The target is the bacterial ribonuclease VapC: MRFLLDTCVLSELLRAVPAQPVVDWIAAQEEVDLCISVLTVGEIHKGAEKVSDPARRTKIRKWLERDLTERFYGRILPIDIQVARVWGTVQAKAEANGRPMPAIDGLIAATAIAHDLTVVTRNTRDMEISGVSLLNPWTS

The starting binder is an antibody Fv: VH: QVQLVQSGAEVKKPGASVKVSCKAFGYTFTSLLIHWVRQAPGQGLEWVGWIRPDSGDTKYAQKFQGRVTMTRDTSISTAYMELSRLRSDDTAVYYCARGPVLFMIGALAVWGQGTMVTVSS VL: DIQMTQSPSSVSASVGDRVTIACRASQDVLRSLNWYQQRPGKAPQLLIYAAARLQSGVPSRFSGSGSGTDFTLTINSLQPEDFATYYCQQYLEYPYTFGGGTKLEIK

A model of the two together, with the target as the first chain:
Amino acid sequence: MRFLLDTCVLSELLRAVPAQPVVDWIAAQEEVDLCISVLTVGEIHKGAEKVSDPARRTKIRKWLERDLTERFYGRILPIDIQVARVWGTVQAKAEANGRPMPAIDGLIAATAIAHDLTVVTRNTRDMEISGVSLLNPWTS
Amino acid sequence: QVQLVQSGAEVKKPGASVKVSCKAFGYTFTSLLIHWVRQAPGQGLEWVGWIRPDSGDTKYAQKFQGRVTMTRDTSISTAYMELSRLRSDDTAVYYCARGPVLFMIGALAVWGQGTMVTVSS
Amino acid sequence: DIQMTQSPSSVSASVGDRVTIACRASQDVLRSLNWYQQRPGKAPQLLIYAAARLQSGVPSRFSGSGSGTDFTLTINSLQPEDFATYYCQQYLEYPYTFGGGTKLEIK
Repeated sequence: MRFLLDTCVLSELLRAVPAQPVVDWIAAQEEVDLCISVLTVGEIHKGAEKVSDPARRTKIRKWLERDLTERFYGRILPIDIQVARVWGTVQAKAEANGRPMPAIDGLIAATAIAHDLTVVTRNTRDMEISGVSLLNPWTS
Repeated sequence: QVQLVQSGAEVKKPGASVKVSCKAFGYTFTSLLIHWVRQAPGQGLEWVGWIRPDSGDTKYAQKFQGRVTMTRDTSISTAYMELSRLRSDDTAVYYCARGPVLFMIGALAVWGQGTMVTVSS
Repeated sequence: DIQMTQSPSSVSASVGDRVTIACRASQDVLRSLNWYQQRPGKAPQLLIYAAARLQSGVPSRFSGSGSGTDFTLTINSLQPEDFATYYCQQYLEYPYTFGGGTKLEIK
């Protein structure tokens, strides 16, 4: 595993016409090098729950839960004790510099640091203070 | 490169069983599902089921439930499909296929070469 | 089970033609639809995933469109190697189901 995909990357790939640089970057990677956080699963599920039509919401929810579980089997990273300790360290540093990270972004960065991964995201600025390795496939 | 290599053609009598093998190369065998799909001569494609190689968990199409058993041996990166109580309408090419690249779950991007199973009196 | 219906079942065309193949699902499959090409005596090959995305290495003359129940595969400027049978496949629900196929023949 080399890369932790942020939620915005998955959201882009789920669009009918994703940005070509993102598609090209993903297509160039080995699938086993790609992982996601359990938080990303939660964010995708939250987006599905906001679909207003109940029948369509149920179909989308079932599809996403199955597709994410089967696709990222063994590559969905939990928020465990190791990640929580790293999060405490990086968030305290960010707060001391007057740049607190949003909680989800801080935990994504902490997950990547704990596992020696590069975060793949459009929003590199929000995580810079953590010192995590970052890659923006929209501009790469 | 990723490759799936299947066992050779088989000729069976009605009522027998057949076991087809599918050996994986070029990726971590336990990381992705192995699907089985069959195609009767001159016909379309029919999904049989899948196996999760890490756990051995399976999912079968209802049509095959009770007659199909999918197994694997992770030490040799090989999946197996066994079909019992064979009938003449089980005559088909049996393919193994691996699930794919991101957001293509259900997409079968890598296929074995196929195994012809002929069931005849 | 979700039934997938392809039309036409066969089509004759010439090199350079534009060909359109239709696939209809018996219920909403969102964008969970793949297209496969199968040449005689060969295993199927993935062309299109998620209704409209080209698989790596697939020529840009292939395109897919649609969502919900109605989907289309289009081949622009048909080439000799494109004469094959084409299958759609839904993957929203188990069992995964395929269309009956569309055989594309040289005119």

The site is mostly helical. The light chain (VL) meets Arg56, Lys59, Trp63 and Arg66, while the heavy chain (VH) reaches Glu31, Arg71, Tyr73 and a hydrophobic patch around Leu10, Leu13, Ile26 and Phe72.

Binder residues are marked VH or VL and numbered sequentially along each chain; unmarked residues are the target's. All structures and binding outcomes here are computed predictions, not measurements.

What does VL R53K do to a CDR-L2 arginine that rests against Pro18 and Val23?

Result: The design ranks far lower than the start. Its modeled placement is too uncertain to explain why, though lysine's positive charge evidently cannot stand in for arginine's broad guanidinium group.

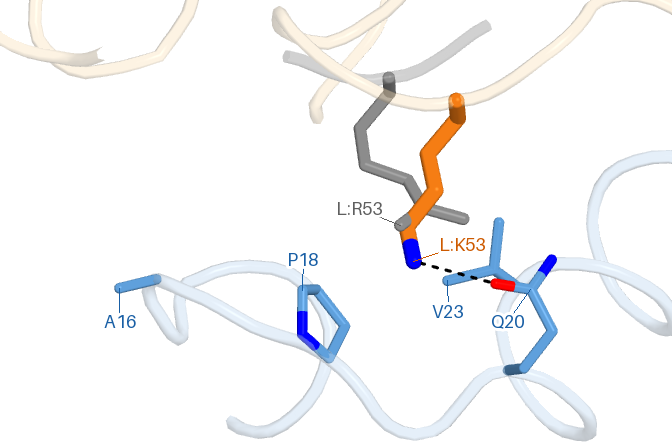
VL R53K near Ala16, Pro18, Gln20 and Val23, with the old side chain gray, the new one orange and target residues blue. Each close-up shows one of several predicted models, with close polar atoms joined by dashes; a bond that most other predictions lack is treated as absent in the text.

VL Gln27 in CDR-L1 hydrogen-bonds to Lys59. How does the shorter amide of VL Q27N fare?

Result: Predicted affinity is lower than the start's. No reliable arrangement emerges, so insufficient reach toward Lys59 is only a guess.

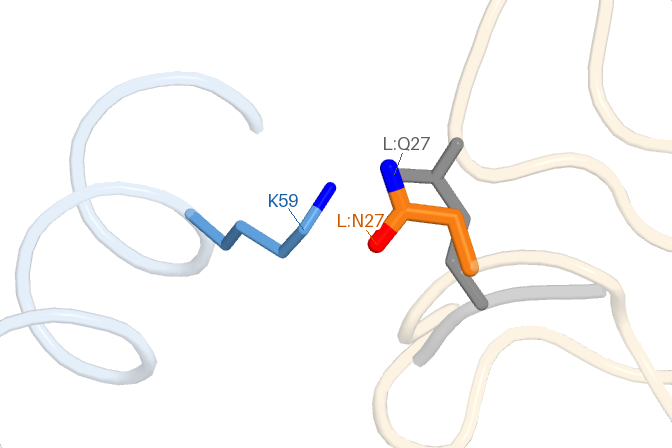
VL Q27N beside Lys59.

VL Ser32 in CDR-L1 hydrogen-bonds to Trp63. What happens when VL S32V makes it nonpolar?

Result: The mutation is predicted to boost binding, and this design becomes the running best. Valine lies against Trp63, and VH Met104 joins it. Covering the indole ring probably repays the lost hydrogen bond.

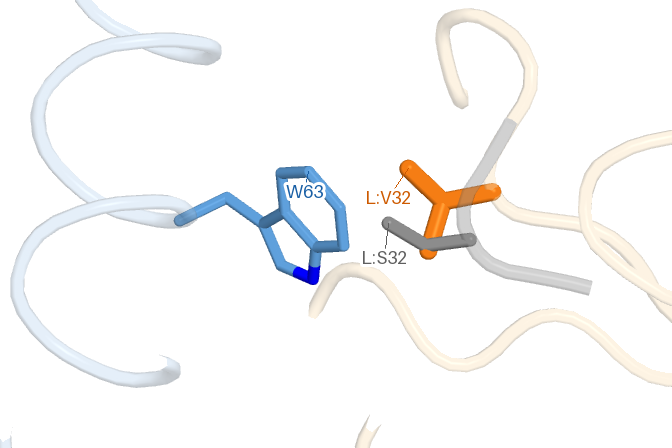
VL S32V beside Trp63.

In the running best, VH Phe103 of CDR-H3 contacts Leu10, Leu13, Arg71 and Phe72. What comes of adding a hydroxyl with VH F103Y?

Result: The design ranks about level, and the mutation is not kept. Tyrosine sits against Asp67 instead, while VH Leu102 picks up Phe72, perhaps compensating for the move.

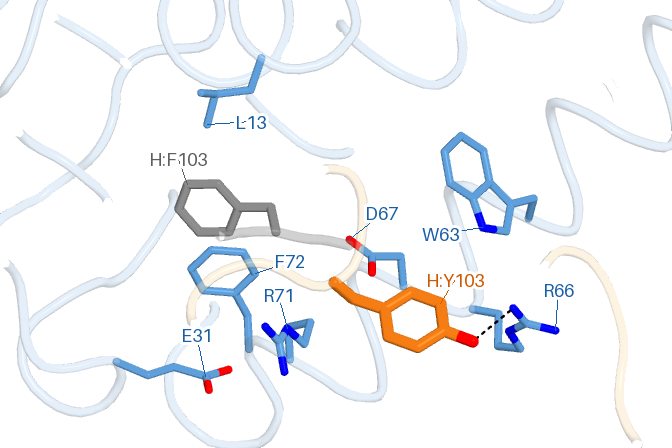
VH F103Y among Leu13, Asp67, Arg71 and Phe72.

VL Val32 now leans on Trp63. How does an aromatic ring, VL V32F, compare?

Result: It scores below the running best. Phenylalanine still meets Trp63, but VH contacts with Glu31 and Leu13 and a backbone hydrogen bond to Arg71 disappear. The extra bulk may displace the heavy chain.

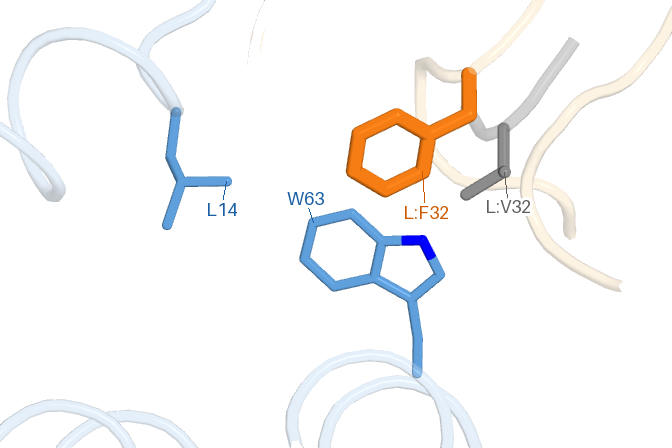
VL V32F with Leu14 and Trp63.

VL Tyr94 in CDR-L3 lies along Arg66 and hydrogen-bonds to Glu70. What if VL Y94F removes its hydroxyl?

Result: The mutation is expected to reduce affinity. The ring keeps Arg66, but the bond to Glu70 is gone. That is the likeliest cause, although VH contacts also shift.

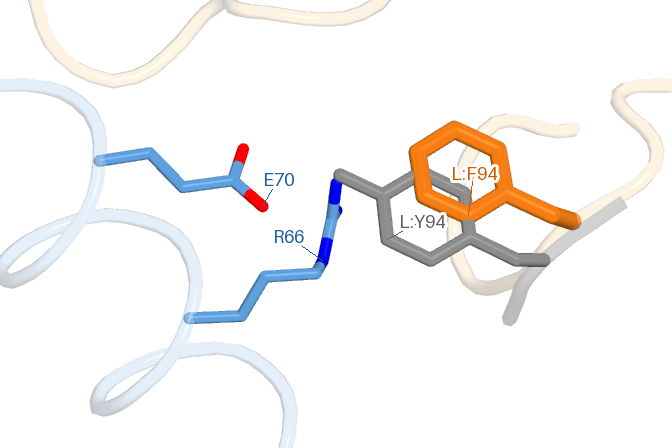
VL Y94F with Arg66 and Glu70.

VH Asp54 in CDR-H2 only grazes Tyr73. What follows from a small, neutral replacement, VH D54S?

Result: Predicted affinity is much higher, and the mutation joins VL S32V in the running best. Serine itself still only skims Tyr73, but VH Ser55 now meets that ring, VH Val101 reaches Glu31 and VH Leu102 reaches Leu13, while some other CDR-H3 contacts lapse. Removing the carboxylate may let the neighboring loops settle more favorably.

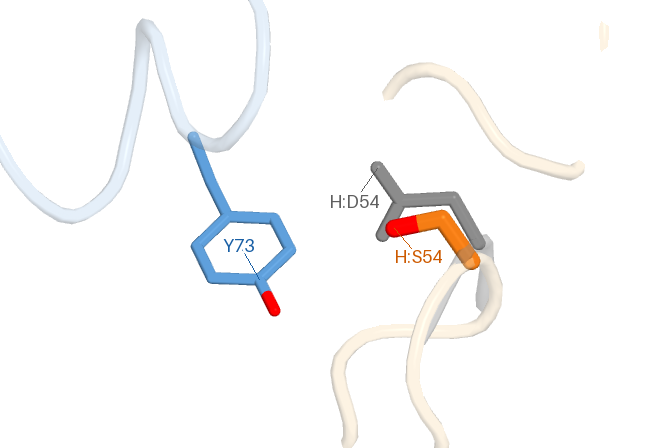
VH D54S beside Tyr73.

VH Pro100 in CDR-H3 hydrogen-bonds through its backbone to Arg71. How does the more flexible VH P100S behave?

Result: The design ranks lower than the running best. Serine makes no lasting target contact, and VH Leu102 loses Leu13, Arg71 and its backbone bond to Glu31. Proline probably holds the loop in shape.

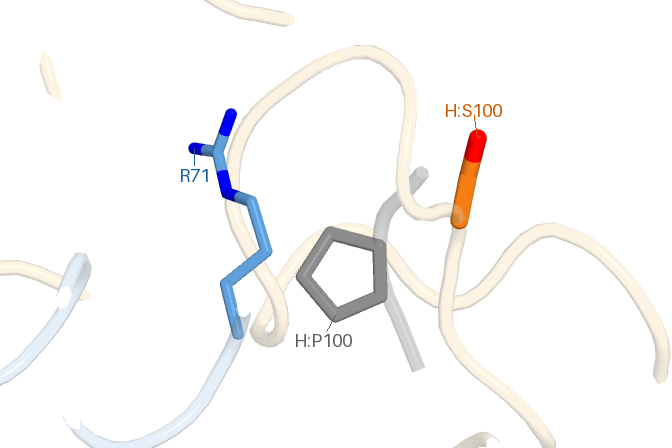
VH P100S beside Arg71.

What about VH P100T, which puts a branched side chain at that same backbone link to Arg71?

Result: It is predicted to diminish binding sharply. Threonine hardly reaches Arg71, and VH Phe103 loses contact with Ala27. Branching seems no substitute for the constraint of proline's ring.

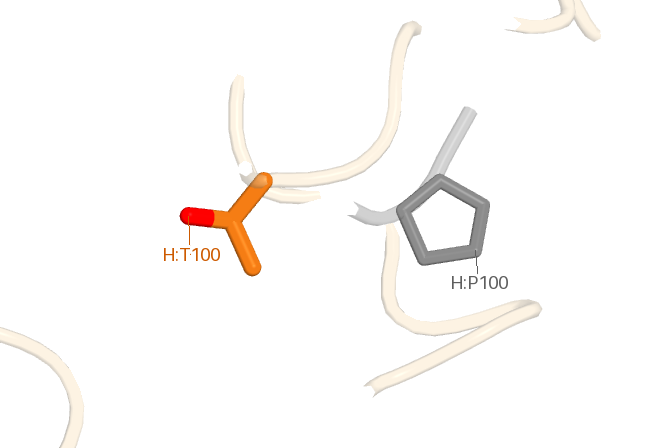
VH P100T, with the old binder superimposed on the new pose.

VH Arg52 in CDR-H2 rests against Tyr73. What does an imidazole ring bring in VH R52H?

Result: The design scores far below the running best. Histidine keeps Tyr73 and other VH contacts form, but VH Phe103 leaves Val23 and Ala27. Arginine's length or charge may help position the heavy chain.

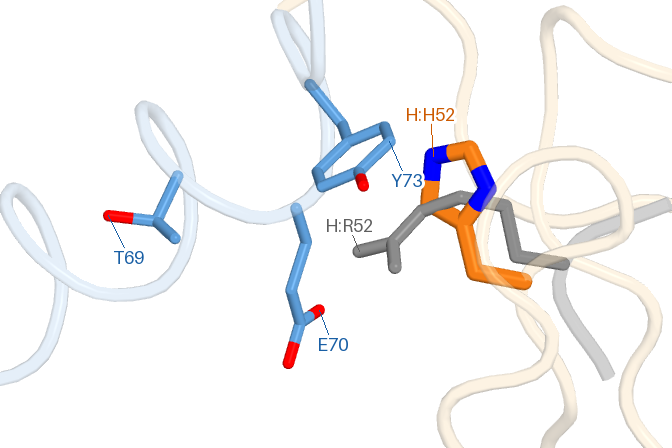
VH R52H with Thr69, Glu70 and Tyr73.

VH Leu102 in CDR-H3 nestles among Leu10, Leu13, Ile26, Arg71 and Phe72, its backbone bonded to Glu31. How does its isomer do in VH L102I?

Result: Predicted affinity is lower. Isoleucine contacts only Ile26 and Ala27, and VH Phe103 moves over to Arg71 and Phe72. Branching closer to the backbone apparently fits this patch less well.

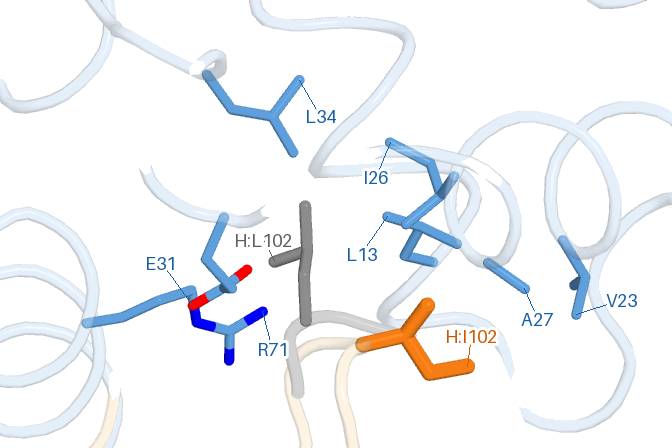
VH L102I among Leu13, Ile26, Ala27, Glu31 and Arg71.

VH Tyr27 in CDR-H1 brushes Glu30. What is the effect of the aliphatic VH Y27I?

Result: The design ranks lower. The faint Glu30 contact persists, but VH Thr28 loses target Val32, VH Leu102 its bond to Glu31, and VH Phe103 its contact with Val23. The tyrosine may support the surrounding loops.

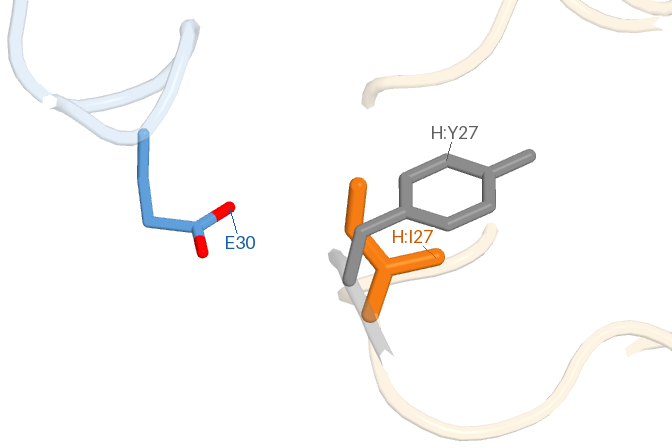
VH Y27I beside Glu30.

VL Leu92 in CDR-L3 touches Lys59 and Trp63 and bonds through its backbone to Arg66. What changes with the larger VL L92F?

Result: The mutation is expected to reduce affinity. Those contacts survive, but neighboring VL Glu93 loses its salt bridge to Lys59, possibly because the ring crowds the pair.

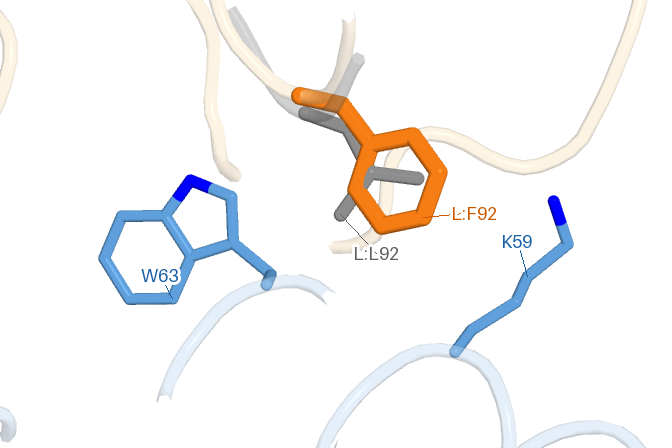
VL L92F with Lys59 and Trp63.

VH Phe103 lies against Val23, Ile26 and Ala27 in the current running best. What if VH F103L takes away its ring?

Result: Predicted affinity is about unchanged, and phenylalanine stays. Leucine retains Val23 and Ala27, suggesting that this surface needs hydrophobic cover more than aromaticity.

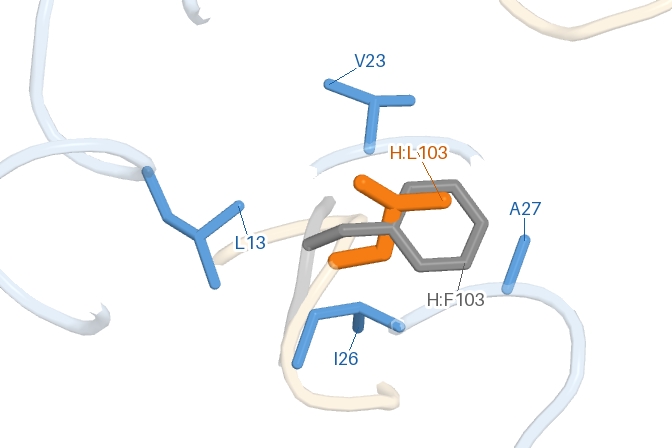
VH F103L among Leu13, Val23, Ile26 and Ala27.

VL Glu93 in CDR-L3 forms a salt bridge with Lys59. How does the complex respond to VL E93K?

Result: The design ranks far lower. The binder adopts a different pose, with the new lysine against target Val32. Repulsion from Lys59 and its basic neighbors plausibly disfavors the original arrangement.

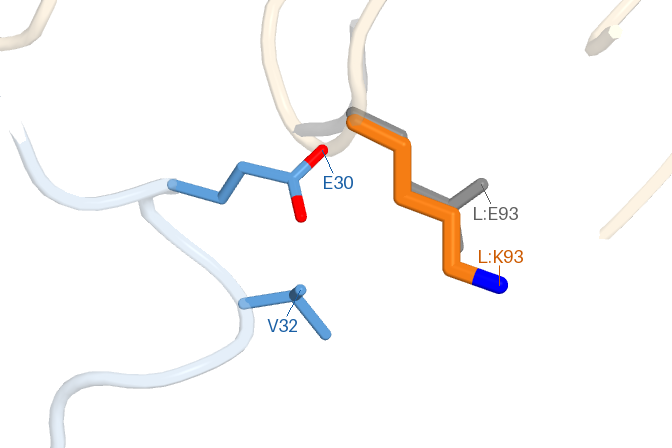
VL E93K near target Glu30 and Val32, with the old binder superimposed on the new pose.

VH Ile105 in CDR-H3 contacts Trp63. What happens when VH I105L moves its branch point outward?

Result: The design scores above the running best and replaces it. Leucine gives up Trp63 and makes a backbone hydrogen bond to Arg71, while VH Thr28 loses target Val32. Less crowding near the backbone may allow the new bond.

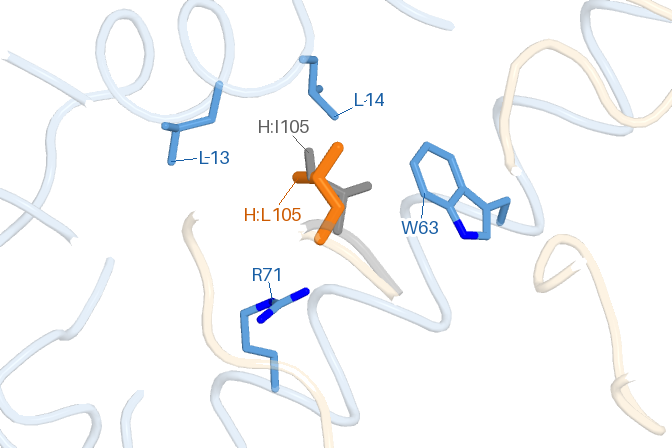
VH I105L among Leu13, Leu14, Trp63 and Arg71.

The best design overall combines VH D54S/I105L with VL S32V, ranks far higher than the start and has a confidently modeled interface: VH: QVQLVQSGAEVKKPGASVKVSCKAFGYTFTSLLIHWVRQAPGQGLEWVGWIRPSSGDTKYAQKFQGRVTMTRDTSISTAYMELSRLRSDDTAVYYCARGPVLFMLGALAVWGQGTMVTVSS VL: DIQMTQSPSSVSASVGDRVTIACRASQDVLRVLNWYQQRPGKAPQLLIYAAARLQSGVPSRFSGSGSGTDFTLTINSLQPEDFATYYCQQYLEYPYTFGGGTKLEIK

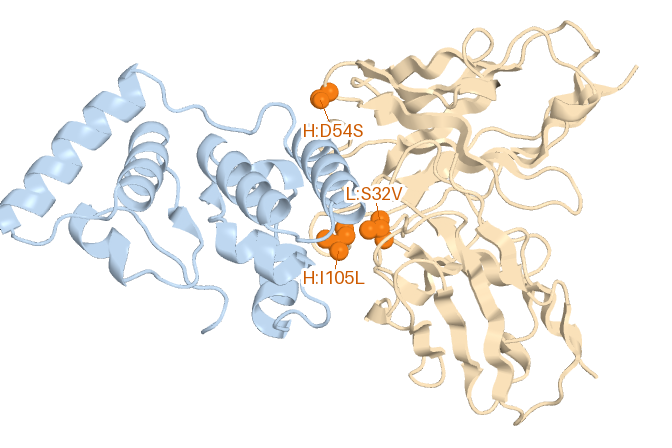
The final complex, with the target pale blue, the binder pale orange and the mutated side chains as orange spheres.

Against VapC, the predictions favor a light chain that meets Arg56 and Lys59 with acidic VL Asp28 and VL Glu93 and the long amide of VL Gln27. Trp63 suits moderately sized nonpolar neighbors, VL Val32 and VL Leu92. VL Tyr94 supplies a hydroxyl for Glu70, and VL Arg53 bonds to the backbone of Leu13 and Arg15 in the final model.

On the heavy chain, they favor VH Leu102 in the hydrophobic patch, with VH Pro100 and VH Leu105 presenting their backbones to Arg71. VH Arg52 spans Tyr73 and the Glu70 backbone, best accompanied by small, neutral VH Ser54. VH position 103 is more forgiving, accepting tyrosine or leucine in the settings tried.

The predictions argue against a positive charge at VL 93, phenylalanine at VL 32, 92 or 94, and branching near the backbone at VH 100, 102 or 105. They also discourage shortening VL Arg53 or VH Arg52, or removing the ring of VH Tyr27, however little it touches the target.